Scientist: The target is a DNA methylase from a Nitrospirota bacterium, possibly a single domain: MTDAERLLWLKICRKQLKGYQFYRQKIIGNYIADFYCPKAKLIIELDGGQHYSGERKWKDRVRDEYMRSMGIKVLRFSDKEIFRNLRGIIEEIWSYLYL

The starting nanobody, numbered sequentially, is: EVQLAESGGGLVEPGGSLRLSCAASGRTSTIINMGWGRQAPGKQRELVATINKYGEAKYVDSVKGRFTISRDNAKNTVYLQMNSLKPEDTAVYYCNAKILDDDFEFGESWGQGTQVTVSS

Colleague: Every structure and effect on binding here is a model's prediction, with nothing measured.

Scientist: What does K58R+L100Q+F106L+G107I do in the first round?

Colleague: It is predicted to impair binding. Originally, the binder's Leu100 rests against target Ile90 and Glu91, and its Phe106 against target Trp94. Trading away nonpolar surface there may be costly, but the variant has no reliable pose to show it.

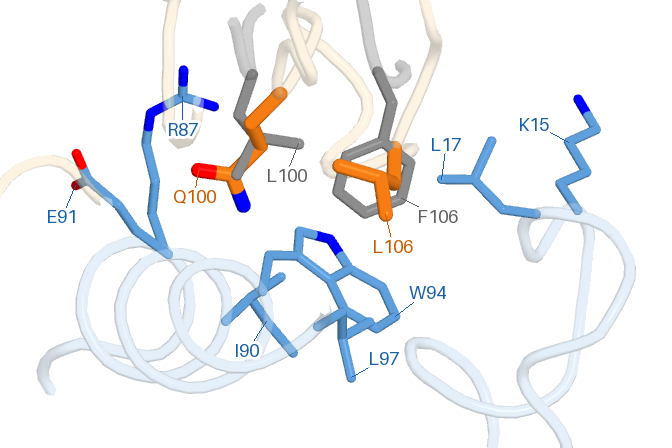
L100Q and F106L near target Ile90, Glu91 and Trp94, with old side chains gray, new ones orange and target residues blue. Dashes in these pictures mark polar contacts in a single prediction; the text follows the consensus of the predictions, so the two can differ.

Scientist: And F104L+F106P+G107V, all in CDR3?

Colleague: The modelled interaction gets stronger, making this the parent sequence. Leu104 keeps target Lys11 and Arg87 while exchanging Ile90 for Leu86. Pro106 still meets target Trp94, and Val107 makes no lasting contact. Aromatic rings seem dispensable here, and proline may stiffen the loop.

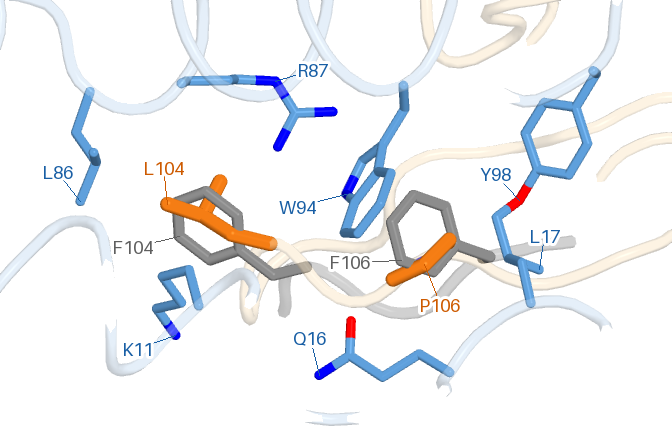
F104L and F106P near target Lys11, Leu86, Arg87 and Trp94.

Scientist: What about I32L+K98Y?

Colleague: The score is essentially unchanged, so the parent stays. Leu32 in CDR1 keeps target Trp94, and the binder's new tyrosine reaches target Leu17. Binder Asn33 loses its hydrogen bond to target Ser95, perhaps cancelling any gain.

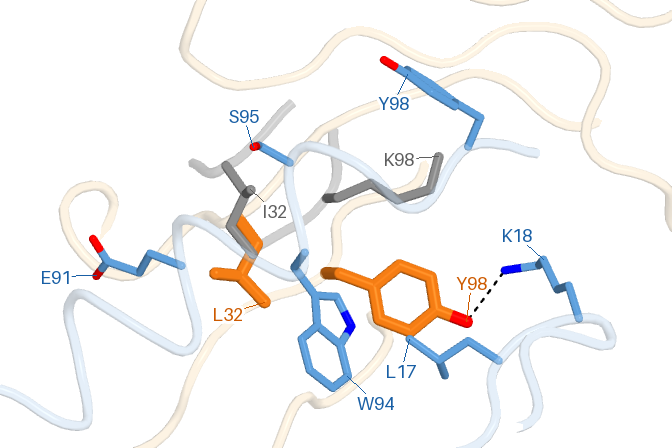
I32L and K98Y near target Leu17, Trp94 and Ser95.

Scientist: How does K53Y+D102N+P106K fare?

Colleague: It is far inferior by the score, with no dependable pose. Tyrosine cannot reproduce the salt bridge from binder Lys53 to target Glu91, and Lys106 puts a charge where proline met target Trp94. Either could matter.

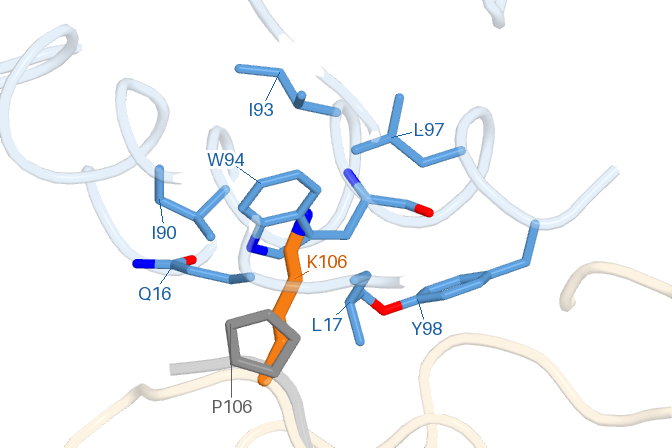
P106K overlaid on the parent's pose, near target Leu17 and Trp94.

Scientist: And I32H+D101S+D102Q?

Colleague: That is expected to hurt badly, and no convincing pose emerges. Polar histidine may suit target Trp94 less than isoleucine does. The replaced CDR3 aspartates also sit near target Arg87, so their charge may be missed.

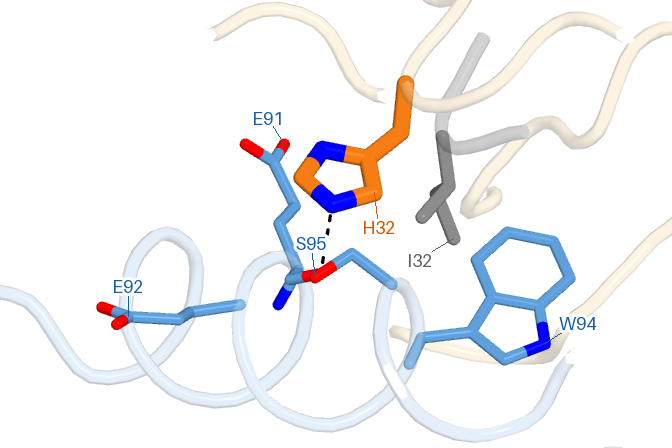
I32H near target Glu91, Trp94 and Ser95.

Scientist: What happens with T50K+E56D+L100K+D102T?

Colleague: The modelled interaction gets weaker. Lys100 and Asp56 form salt bridges with target Glu91 and Lys73, respectively. But the pose shifts, position 100 gives up target Ile90, and hydrogen bonds to target Arg87 and Ser95 disappear. The new charge pairs apparently don't compensate.

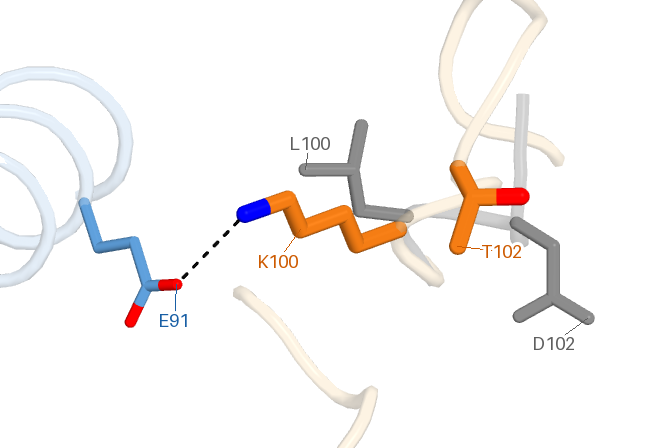
L100K and D102T with target Glu91, the old binder overlaid on the new pose.

Scientist: How about L100E+P106I?

Colleague: It is predicted to diminish binding sharply. The placement is uncertain, but Glu100 would bring a negative charge to leucine's spot beside target Ile90 and Glu91, inviting repulsion. Losing the proline could also alter the loop.

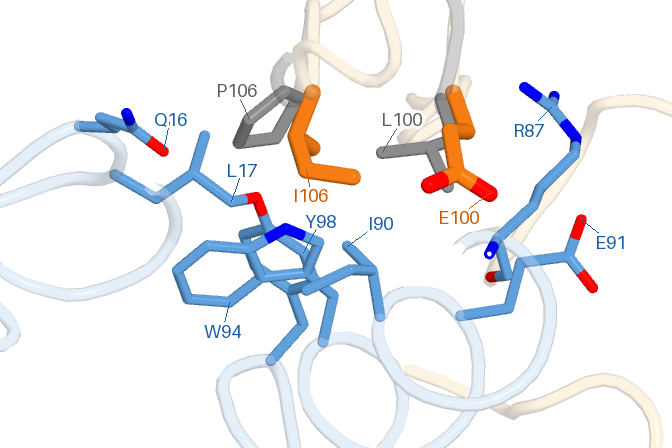
L100E and P106I overlaid on the parent's pose, near target Ile90, Glu91 and Trp94.

Scientist: What do the conservative edits K98R+E105D give?

Colleague: About the same score, and the parent stays. Arg98 hydrogen-bonds to the backbone of target Leu97 and Tyr98, and Asp105 pairs with target Arg14. Such polar contacts may only repay the cost of shedding water.

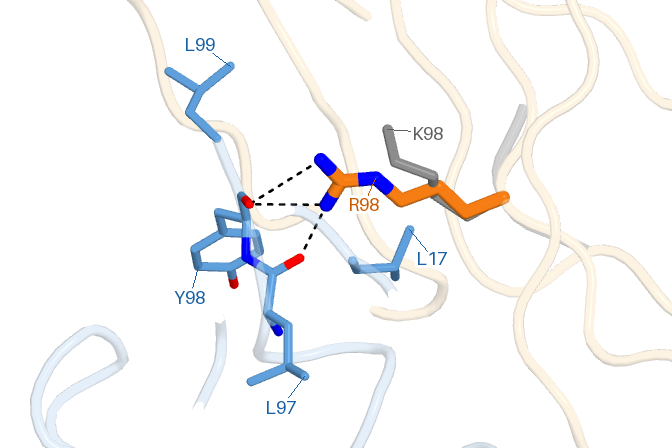
K98R near target Leu97 and Tyr98.

Scientist: And K98L+L100I?

Colleague: That is superior by the score and becomes the parent sequence. Where lysine only grazed target Tyr98, Leu98 lies against both that ring and target Trp94. Ile100 also reaches Trp94, keeping its backbone hydrogen bond to target Arg87. Covering these aromatics with nonpolar side chains plausibly explains the gain.

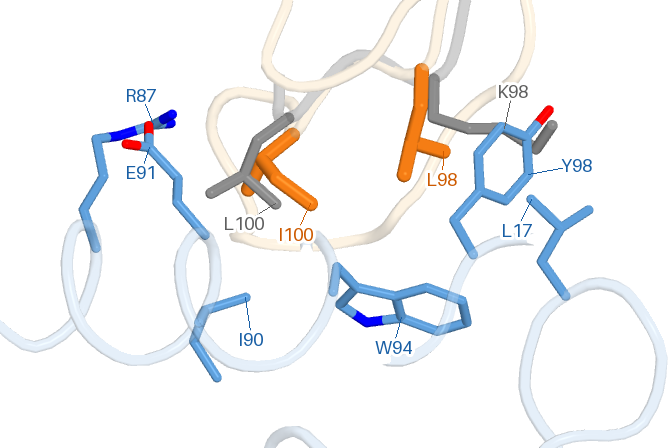
K98L and L100I near target Arg87, Trp94 and Tyr98.

Scientist: What does I32H+D103R do?

Colleague: It is expected to hurt. His32 keeps target Glu91 but loses Trp94, and binder Ile100 loses target Ile90. Arg103 retains the backbone hydrogen bond to target Lys11, so reduced nonpolar contact is a likely cause, though the charge reversal may contribute.

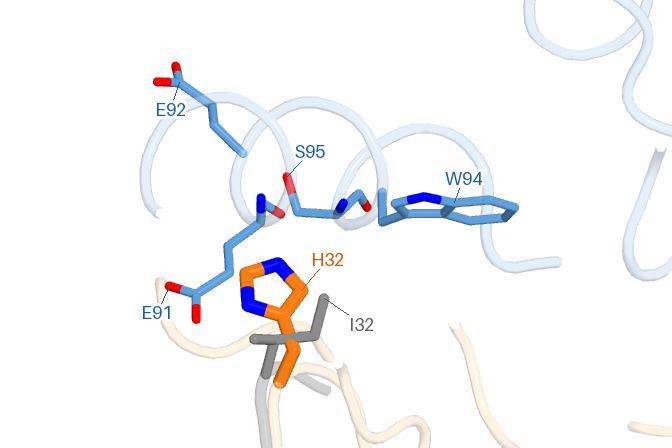
I32H near target Glu91 and Trp94.

Scientist: And N33R+D103I+P106E?

Colleague: The modelled interaction gets much weaker, with no trustworthy pose. In the parent, Pro106 touches target Leu17 and Trp94, poor company for glutamate. A long arginine might also crowd Asn33's place beside target Tyr98.

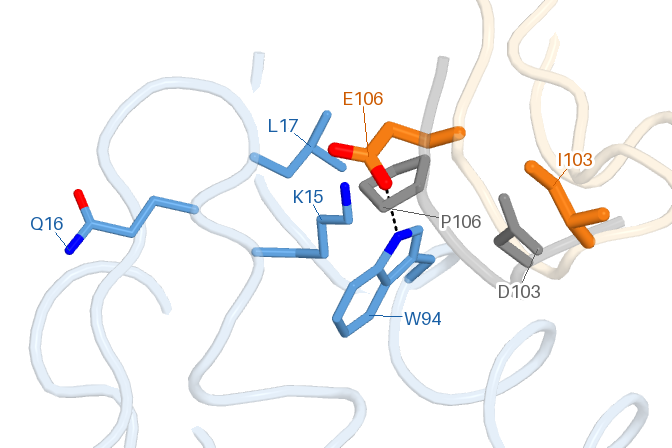
P106E and D103I near target Leu17 and Trp94.

Scientist: Where does N33I+Y59K+I100L+E105D land?

Colleague: Level with the parent by the score, so it isn't kept. Ile33 adds contact with target Ser95, while Leu100 trades target Trp94 for Arg87. Lys59 and Asp105 only brush the target.

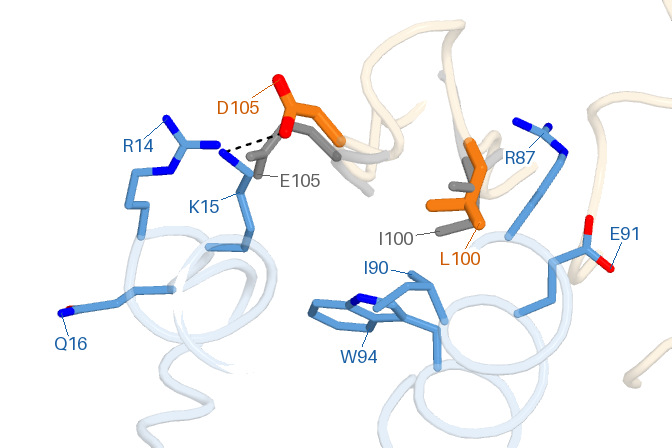
I100L and E105D near target Arg14, Arg87 and Trp94.

Scientist: What about N33Y+N52Y?

Colleague: The pair is predicted to impair binding severely. The binder's Asn33 and Asn52 sit against target Tyr98 and Ser95, respectively. There may be no room for the larger rings, though no credible pose confirms that.

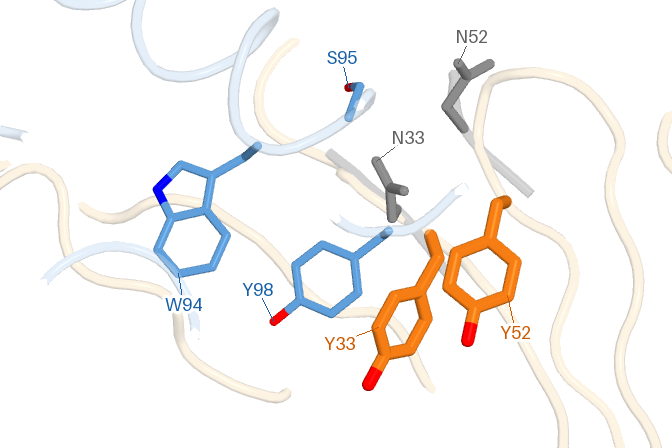
N33Y and N52Y near target Ser95 and Tyr98.

Scientist: And I32L+E56A+K58A+E105D?

Colleague: This is predicted to boost binding and becomes the parent sequence. Leu32 adds target Ser95 to Glu91 and Trp94, and Asp105 forms a salt bridge with target Arg14. Ala58 gives up lysine's hydrogen bond to target Tyr96 but keeps Leu99, while binder Asn52 gains a hydrogen bond to Ser95. I32L and E105D both appeared in neutral rounds, so trimming CDR2 may matter, but no edit is isolated.

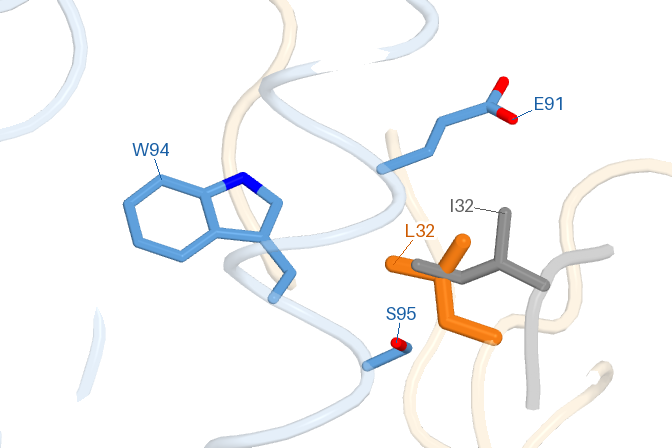
I32L near target Glu91, Trp94 and Ser95.

Scientist: How does L32Q+N52F+L98I+I100L compare?

Colleague: It is far inferior by the score and has no settled pose. Phenylalanine cannot make Asn52's side-chain hydrogen bonds at target Ser95, and Gln32 puts a polar group by target Trp94. Those seem likelier causes than the leucine and isoleucine swaps.

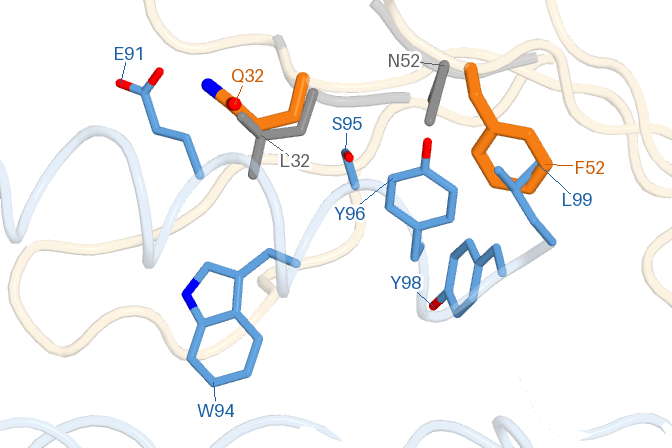
N52F and L32Q overlaid on the parent's pose, near target Trp94 and Ser95.

Scientist: What comes of T50G+D101E?

Colleague: The modelled interaction gets far weaker. Thr50 in CDR2 touches target Tyr98 and hydrogen-bonds to its backbone, whereas glycine scarcely reaches it. Binder Asn33 and Asn52 also each lose a hydrogen bond to target Ser95. Glu101's backbone bond to target Arg87 apparently cannot make up for that.

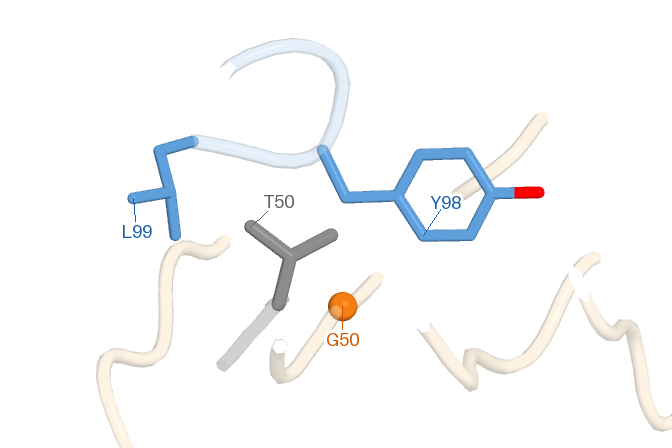
T50G near target Tyr98 and Leu99.

Scientist: And L32N+T50Y+A56M+L104W?

Colleague: That is expected to hurt a great deal. Met56 and Trp104 reach additional target residues, but Asn32 loses target Trp94 and Tyr50 lacks threonine's hydrogen bond. The binder's Leu98 also leaves target Leu17 and Tyr98. The added bulk may disturb the fit.

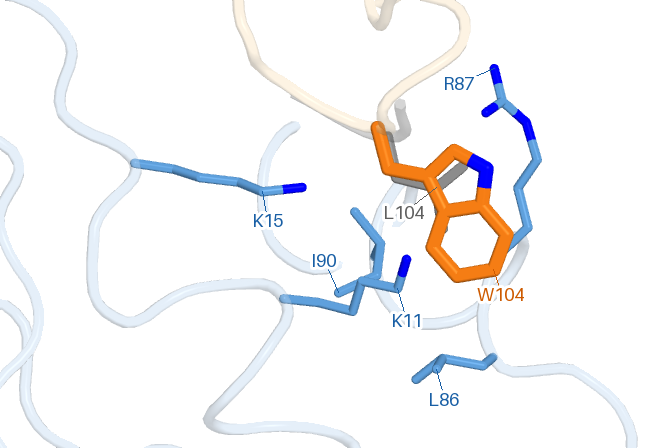
L104W near target Lys11, Leu86, Arg87 and Ile90.

Scientist: What about L32N+L104V+P106F?

Colleague: It is predicted to diminish binding greatly. Asn32 hardly meets the target, the shorter Val104 loses target Lys11 and Ile90, and Phe106 keeps Trp94 but not Gln16. The pose shifts and binder Lys53's salt bridge breaks, suggesting that these nonpolar contacts help position the nanobody.

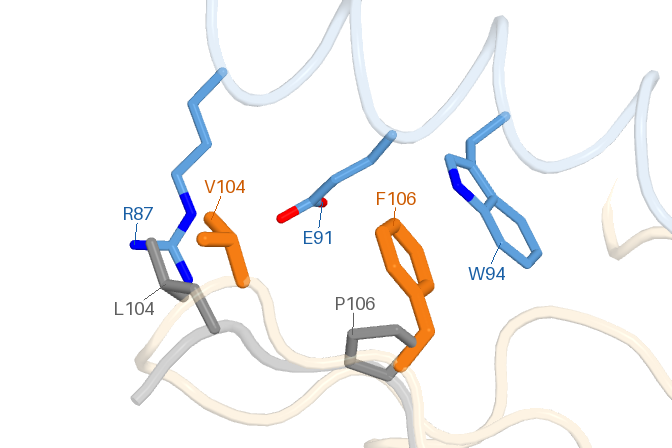
L104V and P106F near target Arg87 and Trp94, the old binder overlaid on the new pose.

Scientist: And K53R+A57I+A58K+L98R?

Colleague: The modelled interaction gets much weaker. Arg53 preserves the salt bridge to target Glu91, but Arg98 loses target Leu17, and binder Leu47 and Thr50 both leave target Tyr98. Arginine at 98 appeared in a neutral round, so the loss may reflect leucine's absence or the bulkier CDR2.

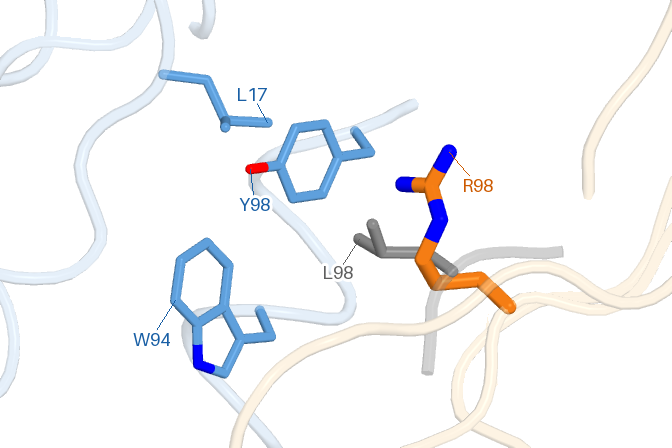
L98R near target Leu17, Trp94 and Tyr98.

Scientist: Which design is best overall?

Colleague: The one combining F104L+F106P+G107V, K98L+L100I and I32L+E56A+K58A+E105D. It is far superior to the start by the score, and its predicted interface is confident: EVQLAESGGGLVEPGGSLRLSCAASGRTSTILNMGWGRQAPGKQRELVATINKYGAAAYVDSVKGRFTISRDNAKNTVYLQMNSLKPEDTAVYYCNALIIDDDLDPVESWGQGTQVTVSS

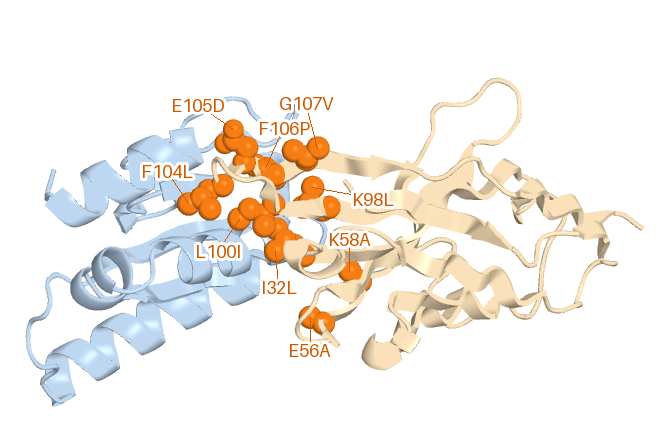
The final complex, with the target pale blue, the binder pale orange and side chains that differ from the start as orange spheres.

Scientist: So what does this target want from a binder?

Colleague: The predictions favor medium-sized nonpolar side chains over its helix from Arg87 to Tyr96 and the neighboring loops. The binder's Leu32, Ile100 and Pro106 cover target Trp94, its Leu98 meets target Leu17 and Tyr98, and its Leu104 lies against target Lys11, Arg87 and Ile90.

They also favor compact polar residues, with binder Asn33 and Asn52 hydrogen-bonding to target Ser95, and Thr50 to the backbone of target Tyr98. Binder Lys53 and Asp105 pair with target Glu91 and Arg14, while alanine suffices at 56 and 58.

They argue against polar or charged residues at binder positions 32, 100 and 106, aromatic rings at 52, and replacing Thr50. Those edits always came with others, so each warning is an inference, and extra salt bridges or hydrogen bonds are no guarantee of better predicted binding.